# Substitutions in a nanobody against a DUF4258 domain-containing protein

The target was a DUF4258 domain-containing protein from Pseudanabaena.

Target sequence: MTLGKHEIKGITLKQIKPLPASTFEKLMVEAGYFRSGSAPTFQGRWFVYFVHSSFGRVEAVYSPDKKVVITAYHPD

Starting nanobody, numbered sequentially along the chain: EVQLVESGGGLVQAGGSLRLFCAASGFTVSSNYMAWLRQAPGKRREWVALIDTRGNAFYADSVKDRFTISRDNAKNTVSLQMNSLKPEDTAIYFCARKAIYGYDLWGQGTQVTVSS

Predicted structure:
């Protein structure tokens, strides 16, 4: 499951175990988010960045193999 | 007391270059992930670049191959070299220290304006 809330403006995340990154990215794109890039975390996971013209930015954390979304949130 | 102070912003013609600086006090930049973000007029703040504690650099797709983040450990600064600037790069640029999630320290920002 996630480390925090899954309330991302423009979408409602249903509980999915595990939450596949492909499913998450499809939902984000359909809601109008644009994926802007990624960077590794200190512990081998991935920051994956998104931005929406109205709802602002989202930072997601993906598993090391990038297949599962661990958490995502508006960092502001 | 910890703080970040950006400098180096200004007006530049499209196709030009500009170098931003971020001076840190109260902590060591080389022991932290450091980032640049930007906020264009009427838009939301977005991630631009990140440098990890080993000095590896990562970039948003929109700036890759044009921008270079670097670090000067002796001066305790982070820099952003911006080449091949476009009008859409016009924004306030912020230096930030990465927390586990999000950012826990921000500068006040420096304005970059790219004219066509």
């Amino acid at each position: 499951m996630t480390l925090g809330k899954h309330e991302i403006k423009g979408i409602t995340l249903k509980q999915i175990k595990p939450l596949p990154a492909s499913t998450f990215e499809k939902l984000m794109v359909e809601a109008g988010y644009f994926r802007s890039g990624s960077a590794p975390t200190f512990q081998g996971r991935w920051f994956v960045y998104f931005v929406h013209s109205s709802f602002g930015r989202v930072e997601a954390v993906y598993s090391p193999d990038k297949k599962v979304v661990i958490t995502a949130y508006h960092p502001d | 007391e910890v703080q970040l102070v950006e400098s180096g912003g200004g007006l530049v013609q499209a196709g030009g270059s500009l170098r931003l600086f971020c001076a840190a006090s109260g902590f060591t930049v080389s022991s932290n992930y450091m980032a640049w973000l930007r906020q264009a007029p009427g838009k939301r703040r977005e991630w631009v670049a990140l440098i990890d504690t080993r000095g590896n650099a990562f970039y948003a797709d929109s700036v890759k191959d044009r921008f270079t983040i670097s670090r000067d450990n002796a001066k305790n600064t982070v820099s952003l070299q911006m080449n091949s600037l476009k009008p859409e790069d016009t924004a306030i640029y912020f230096c930030a220290r990465k927390a586990i999630y999000g950012y826990d320290l921000w500068g006040q920002g420096t304005q970059v304006t790219v004219s066509s």

All structures and binding effects described here were computed, and none were measured.

## Step 1: Y33->H, F58->D and Y101->L

Together, Y33->H, F58->D and Y101->L were predicted to impair binding relative to the parent, the best design so far. In the parent, CDR1 residue Y33 packed against target T41 and F42 and hydrogen-bonded to the T41 backbone. F58 in CDR2 lay on target A39 and P40, and Y101 in CDR3 on target V61, T71 and Y73. The variant could not be placed reliably, leaving the cost of each substitution unknown.

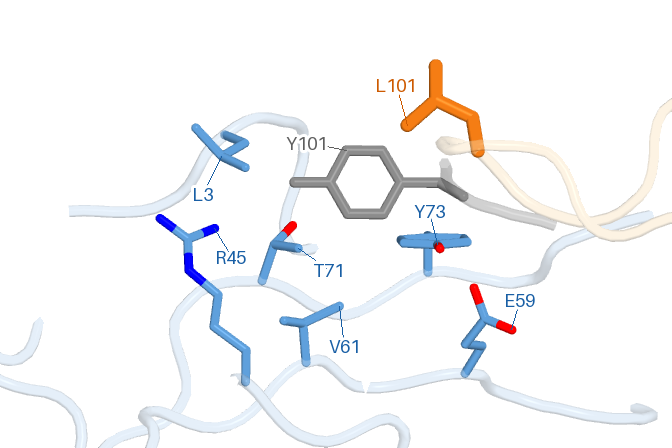
Y101->L overlaid on the parent's pose near target V61, T71 and Y73, with the old side chain gray, the new one orange and target residues blue. Only one of the repeated predictions is pictured each time, with dashes for its possible hydrogen bonds; some don't hold up in repeat predictions, and the text doesn't count them.

## Step 2: Y33->L

Y33->L alone ranked lower than the parent and gave no dependable pose. Leucine is hydrophobic but lacks tyrosine's flat ring and hydroxyl, so it may have fitted target T41 and F42 less well.

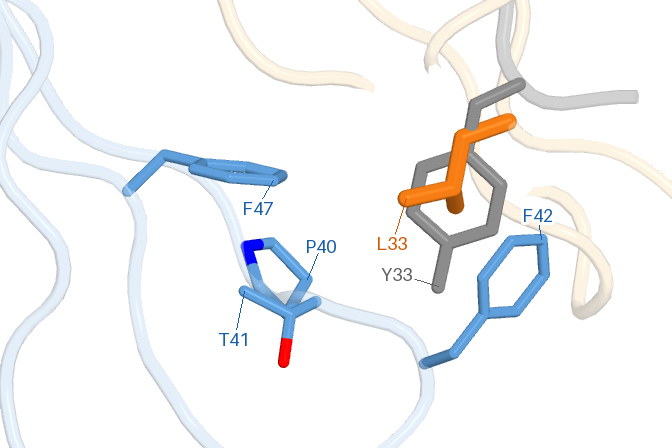
Y33->L beside target T41, F42 and F47.

## Step 3: Y33->Q

Y33->Q also came out behind in the prediction, with its placement uncertain. Glutamine can form hydrogen bonds, which suggested that this ability alone could not replace ring packing against target T41 and F42.

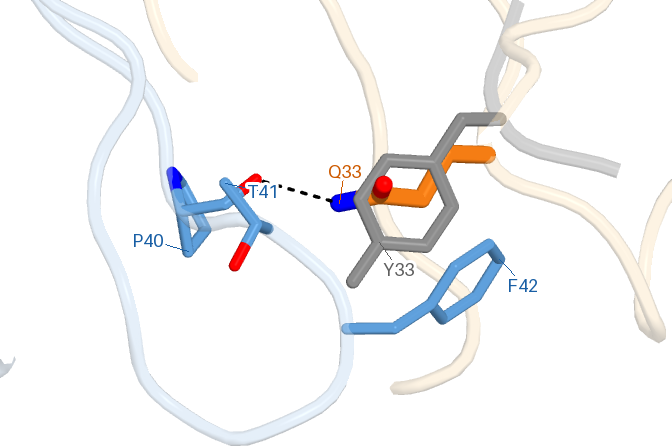
Y33->Q beside target P40, T41 and F42.

## Step 4: L50->F and Y103->Q

Pairing L50->F with Y103->Q was expected to reduce affinity. Binder L50 in CDR2 had only grazed target A39 and Y49, as Y103 in CDR3 had target Y49, R57 and E59. These light contacts did not explain the loss, and the variant had no reliable pose.

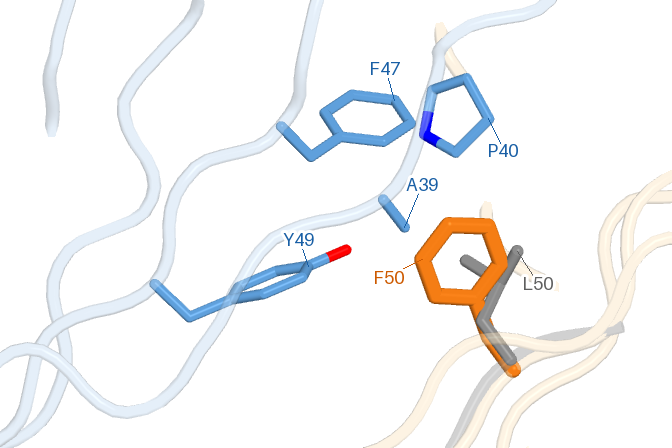
L50->F overlaid on the parent's pose near target A39, F47 and Y49.

## Step 5: Y33->R, L50->F and F58->M

The combination of Y33->R, L50->F and F58->M gave a predicted loss. Flexible side chains replaced the rings that had covered the target stretch from A39 to F42, plausibly weakening the packing. With an unresolved pose and position 50 also changed, the cause remained open.

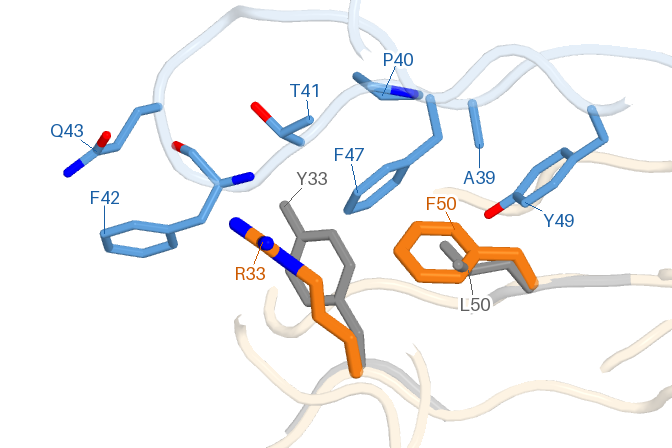
Y33->R and L50->F overlaid on the parent's pose near target A39, T41, F42 and Y49.

## Step 6: L50->F and Y103->D

L50->F with Y103->D ranked lower, and its binding geometry was uncertain. Phenylalanine may have crowded the space by target A39 and Y49, or aspartate may have been repelled by target E59. Neither was tested alone.

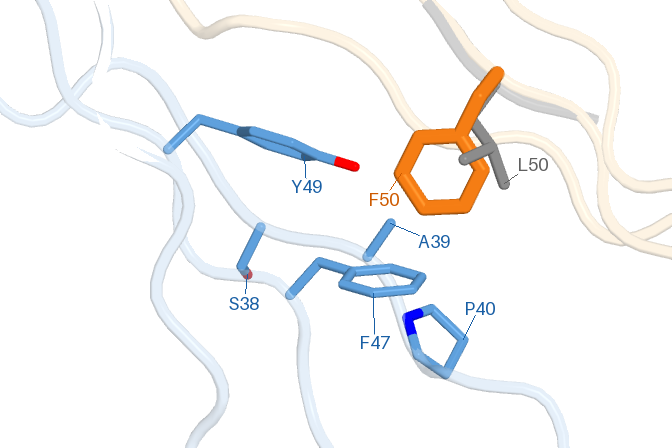
L50->F overlaid on the parent's pose near target S38, A39 and Y49.

## Step 7: F58->Y and Y101->P

F58->Y and Y101->P were jointly predicted to impair binding. Tyrosine preserved the ring that had faced target A39 and P40, whereas proline removed the one on target V61, T71 and Y73 and would constrain the CDR3 backbone. Proline was the likelier cause, although no trustworthy pose supported this.

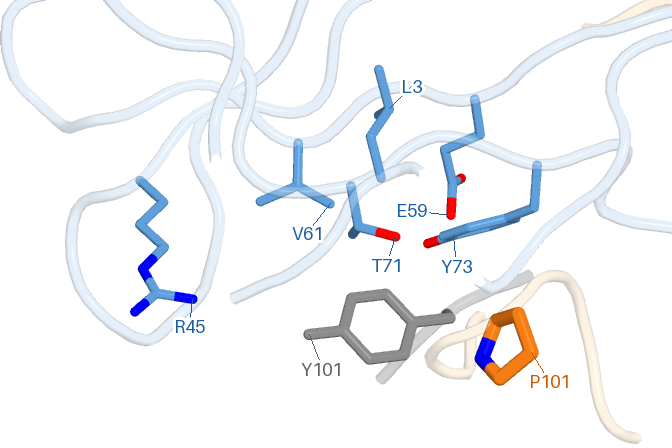
Y101->P near target V61, T71 and Y73.

## Step 8: Y33->M, K98->F and G102->S

A variant carrying Y33->M, K98->F and G102->S came out behind in the prediction, without a settled pose. In the parent's CDR3, K98 packed on target F47 and formed a salt bridge with E59, while the G102 backbone hydrogen-bonded to target E59 and Y73. Losing the charge, the glycine's flexibility or the ring at 33 could each have contributed.

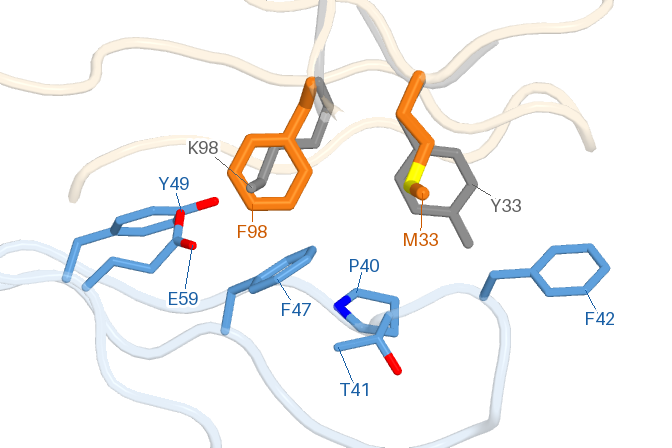
K98->F and Y33->M overlaid on the parent's pose near target T41, F42, F47 and E59.

## Step 9: Y103->E

Y103->E was expected to reduce affinity and left the pose uncertain. The tyrosine had touched target Y49, R57 and E59 only lightly. As glutamine and aspartate had also appeared in lower-ranked variants, the ring may have helped to support CDR3.

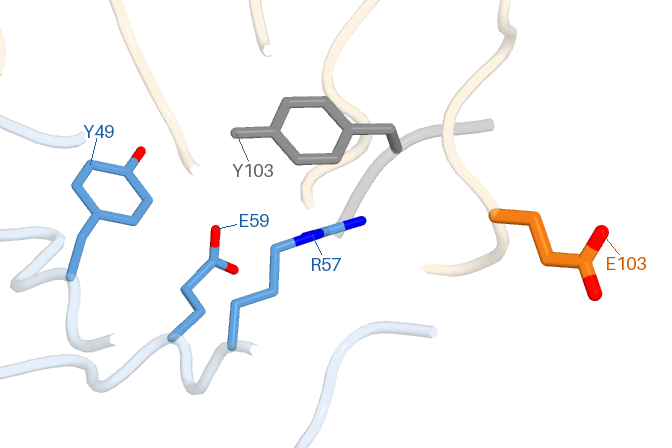
Y103->E near target Y49, R57 and E59.

## Step 10: Y33->F, D52->R and I100->K

Y33->F, D52->R and I100->K produced a large predicted gain, and the variant became the parent. F33 lost the hydrogen bond to the target T41 backbone but still packed on T41 and F42, and also reached F47. In CDR2, where D52 had made no stable contact, R52 packed on target P40 and hydrogen-bonded to the T41 backbone. Arginine's reach thus appeared to let it take over the tyrosine's polar role.

In CDR3, I100 had brushed target F47, and K100 lightly touched F47, E59 and Y73. Elsewhere, binder R45 no longer lay close to the like-charged target R57, and binder Y101 lost its packing on target T71. The gain could not be assigned to any one substitution.

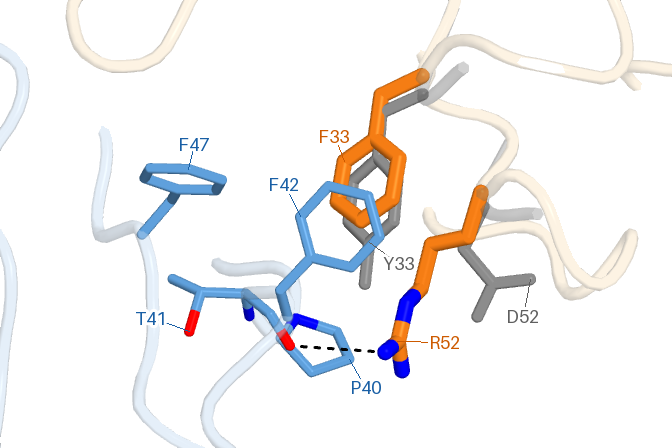
Y33->F and D52->R beside target P40, T41, F42 and F47.

## Step 11: F33->I, R52->V and Y103->T

F33->I, R52->V and Y103->T ranked far lower than the new parent, with no credible pose. Isoleucine removed the ring from target T41, F42 and F47, and valine's side chain could not replace arginine's hydrogen bond to T41. Threonine also removed the ring near target Y49 and R57, so the loss may have had several sources.

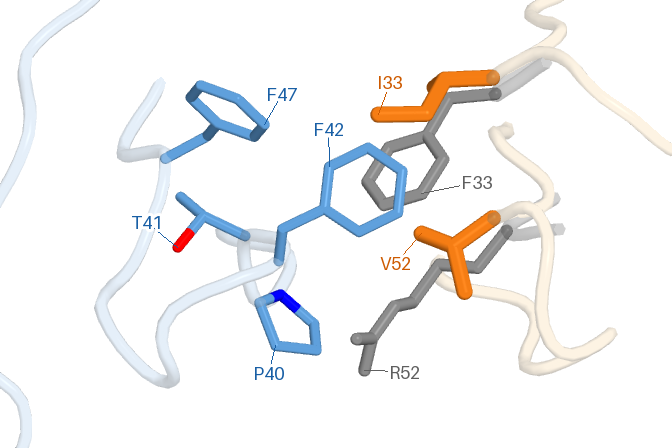
F33->I and R52->V overlaid on the parent's pose near target P40, T41, F42 and F47.

## Step 12: F33->S

F33->S alone caused a large predicted loss, and the complex could not be modelled reliably. Serine was probably too small and polar to cover target T41, F42 and F47, consistent with a preference for a six-membered aromatic ring here.

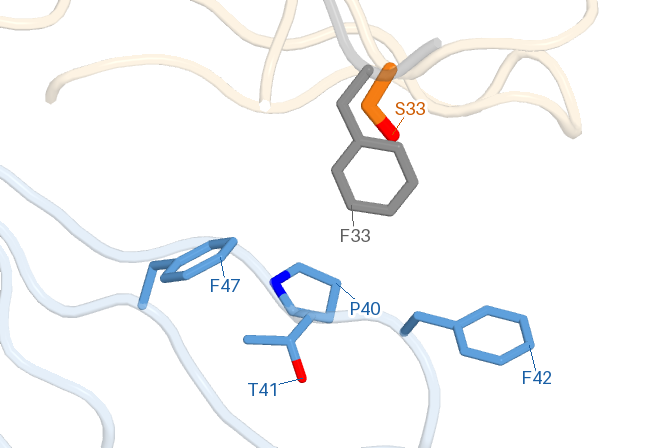
F33->S beside target T41, F42 and F47.

## Step 13: Y101->R

Y101->R was predicted to improve binding greatly and was carried forward. Binder Y101 had by then packed only on target Y73. R101 kept that contact and added both packing and a hydrogen bond with target H6. Its long chain and hydrogen-bonding tip probably let it connect the strand bearing Y73 with the loop bearing H6.

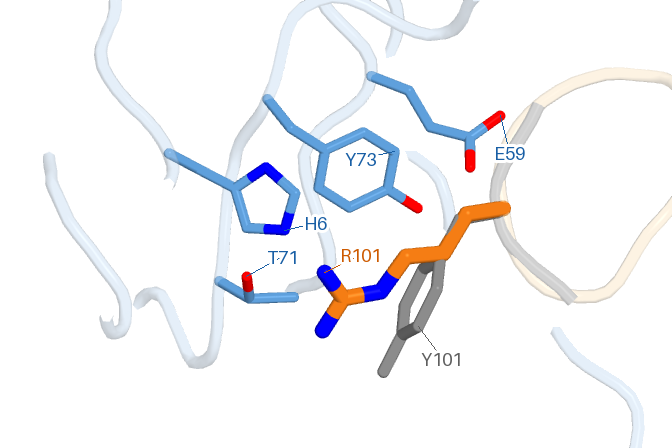
Y101->R beside target H6 and Y73.

## Step 14: N56->D and F58->Y

N56->D with F58->Y came out ahead in the prediction, and both entered the parent. Neither N56 nor D56, in CDR2, made a lasting target contact, and Y58 packed on target A39 and P40 as F58 had. The contacts therefore did not explain the gain, though it reinforced the suspicion that proline had been the problem in step 7.

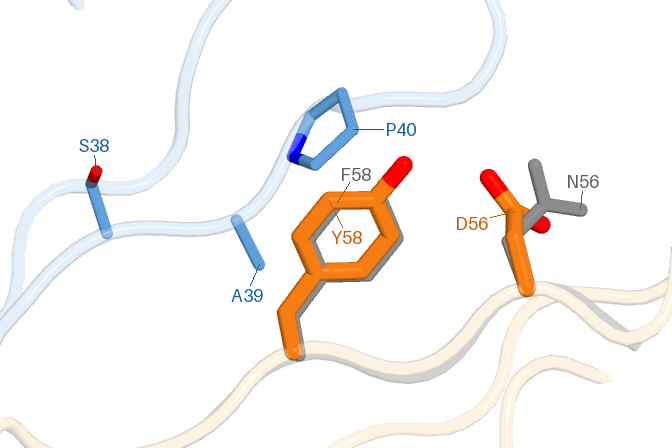
F58->Y and N56->D near target S38, A39 and P40.

## Step 15: R52->W and G102->R

R52->W together with G102->R was expected to reduce affinity sharply, and the pose was indeterminate. Rigid tryptophan may have been unable to reproduce arginine's packing on target P40 and hydrogen bond to T41. A large side chain at 102 could equally have disturbed the backbone hydrogen bond to target E59.

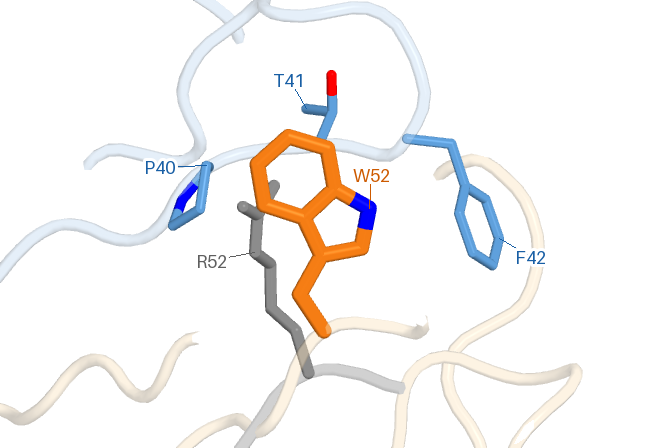
R52->W beside target P40, T41 and F42.

## Step 16: L50->W, Y58->V and R101->W

With L50->W, Y58->V and R101->W, the design ranked far lower and lacked a reliable pose. The substitutions added bulk by target A39 and Y49, removed the ring over A39 and P40, and replaced the arginine that had reached H6. Their effects could not be separated.

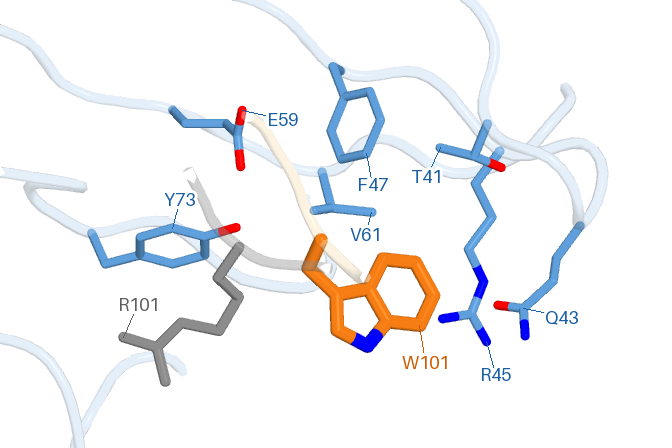
R101->W near target F47, E59, V61 and Y73.

## Step 17: K100->R and R101->G

K100->R and R101->G gave a predicted loss. R100 did not keep lysine's light contacts with target F47, E59 and Y73. G101 gave up the interactions with target H6 and Y73 and formed a backbone-to-backbone hydrogen bond with target D76. Binder F33 gained packing on target F47, but G102 lost its hydrogen bond to target E59. The new contacts apparently did not make up for the weaker anchoring of CDR3.

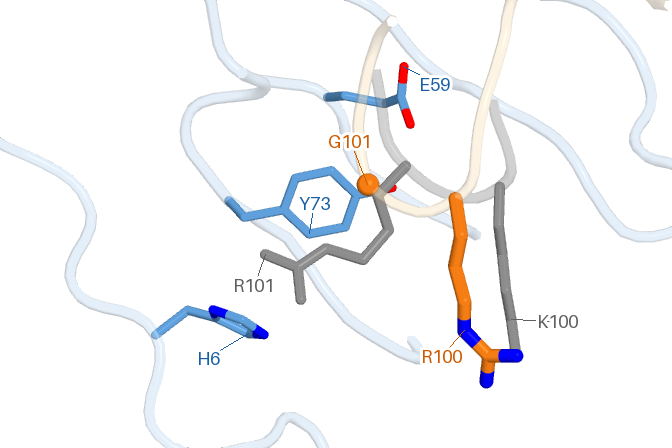
R101->G and K100->R near target H6, E59 and Y73.

## Step 18: Y58->K

Y58->K was predicted to impair binding severely and yielded no dependable pose. Target A39 and P40 offered a nonpolar surface, which a flexible, charged lysine probably covered less well than an aromatic ring.

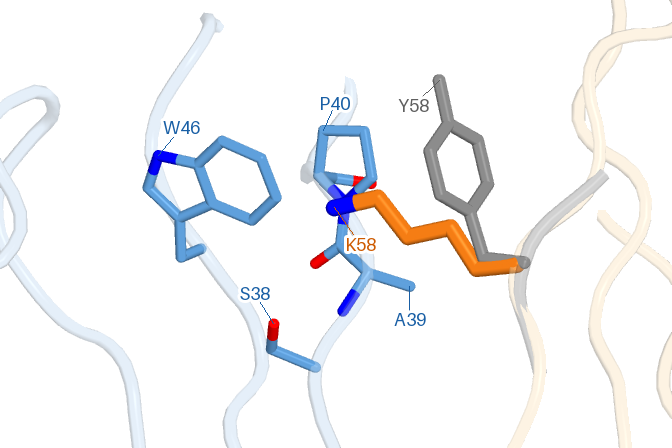
Y58->K overlaid on the parent's pose near target S38, A39 and P40.

## The final design and the target's preferences

The best design came from step 14 and carried Y33->F, D52->R, N56->D, F58->Y, I100->K and Y101->R. It ranked far higher than the start, and its interface was predicted with confidence.

Final sequence: EVQLVESGGGLVQAGGSLRLFCAASGFTVSSNFMAWLRQAPGKRREWVALIRTRGDAYYADSVKDRFTISRDNAKNTVSLQMNSLKPEDTAIYFCARKAKRGYDLWGQGTQVTVSS

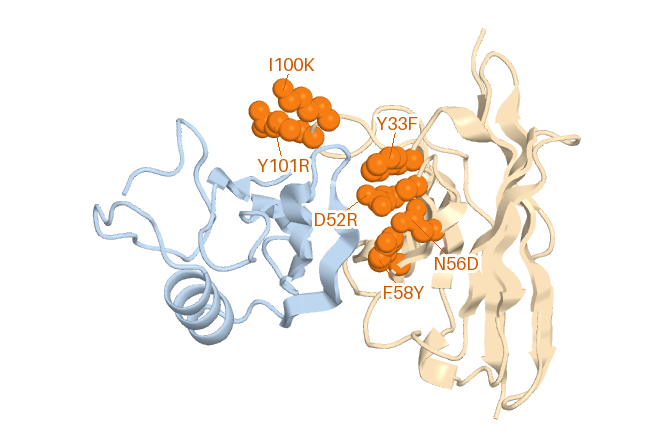
The final complex, with the target pale blue, the binder pale orange and side chains differing from the start as orange spheres.

The predictions favored phenylalanine or tyrosine at binder positions 33 and 58, covering target A39 to F42, with R52 alongside to hydrogen-bond to the T41 backbone. In CDR3, they favored R101 reaching target H6 and Y73, and the best design retained K98 and G102, both bonded to target E59.

Framework residues, never varied, completed the modelled interface. Binder L37 packed on target R57, E46 on V51, and W47 on G37, A39 and Y49. Binder R44 packed on target S53 and G56 and hydrogen-bonded to the S54 backbone, while D61 paired backbones with target S36.

The predictions disfavored leucine, glutamine or serine at 33, lysine at 58 and glutamate at 103. Larger residues at 50 and replacements of K98, G102 or R52 also appeared only in lower-ranked designs, but always alongside other substitutions, so the case for avoiding them was weaker.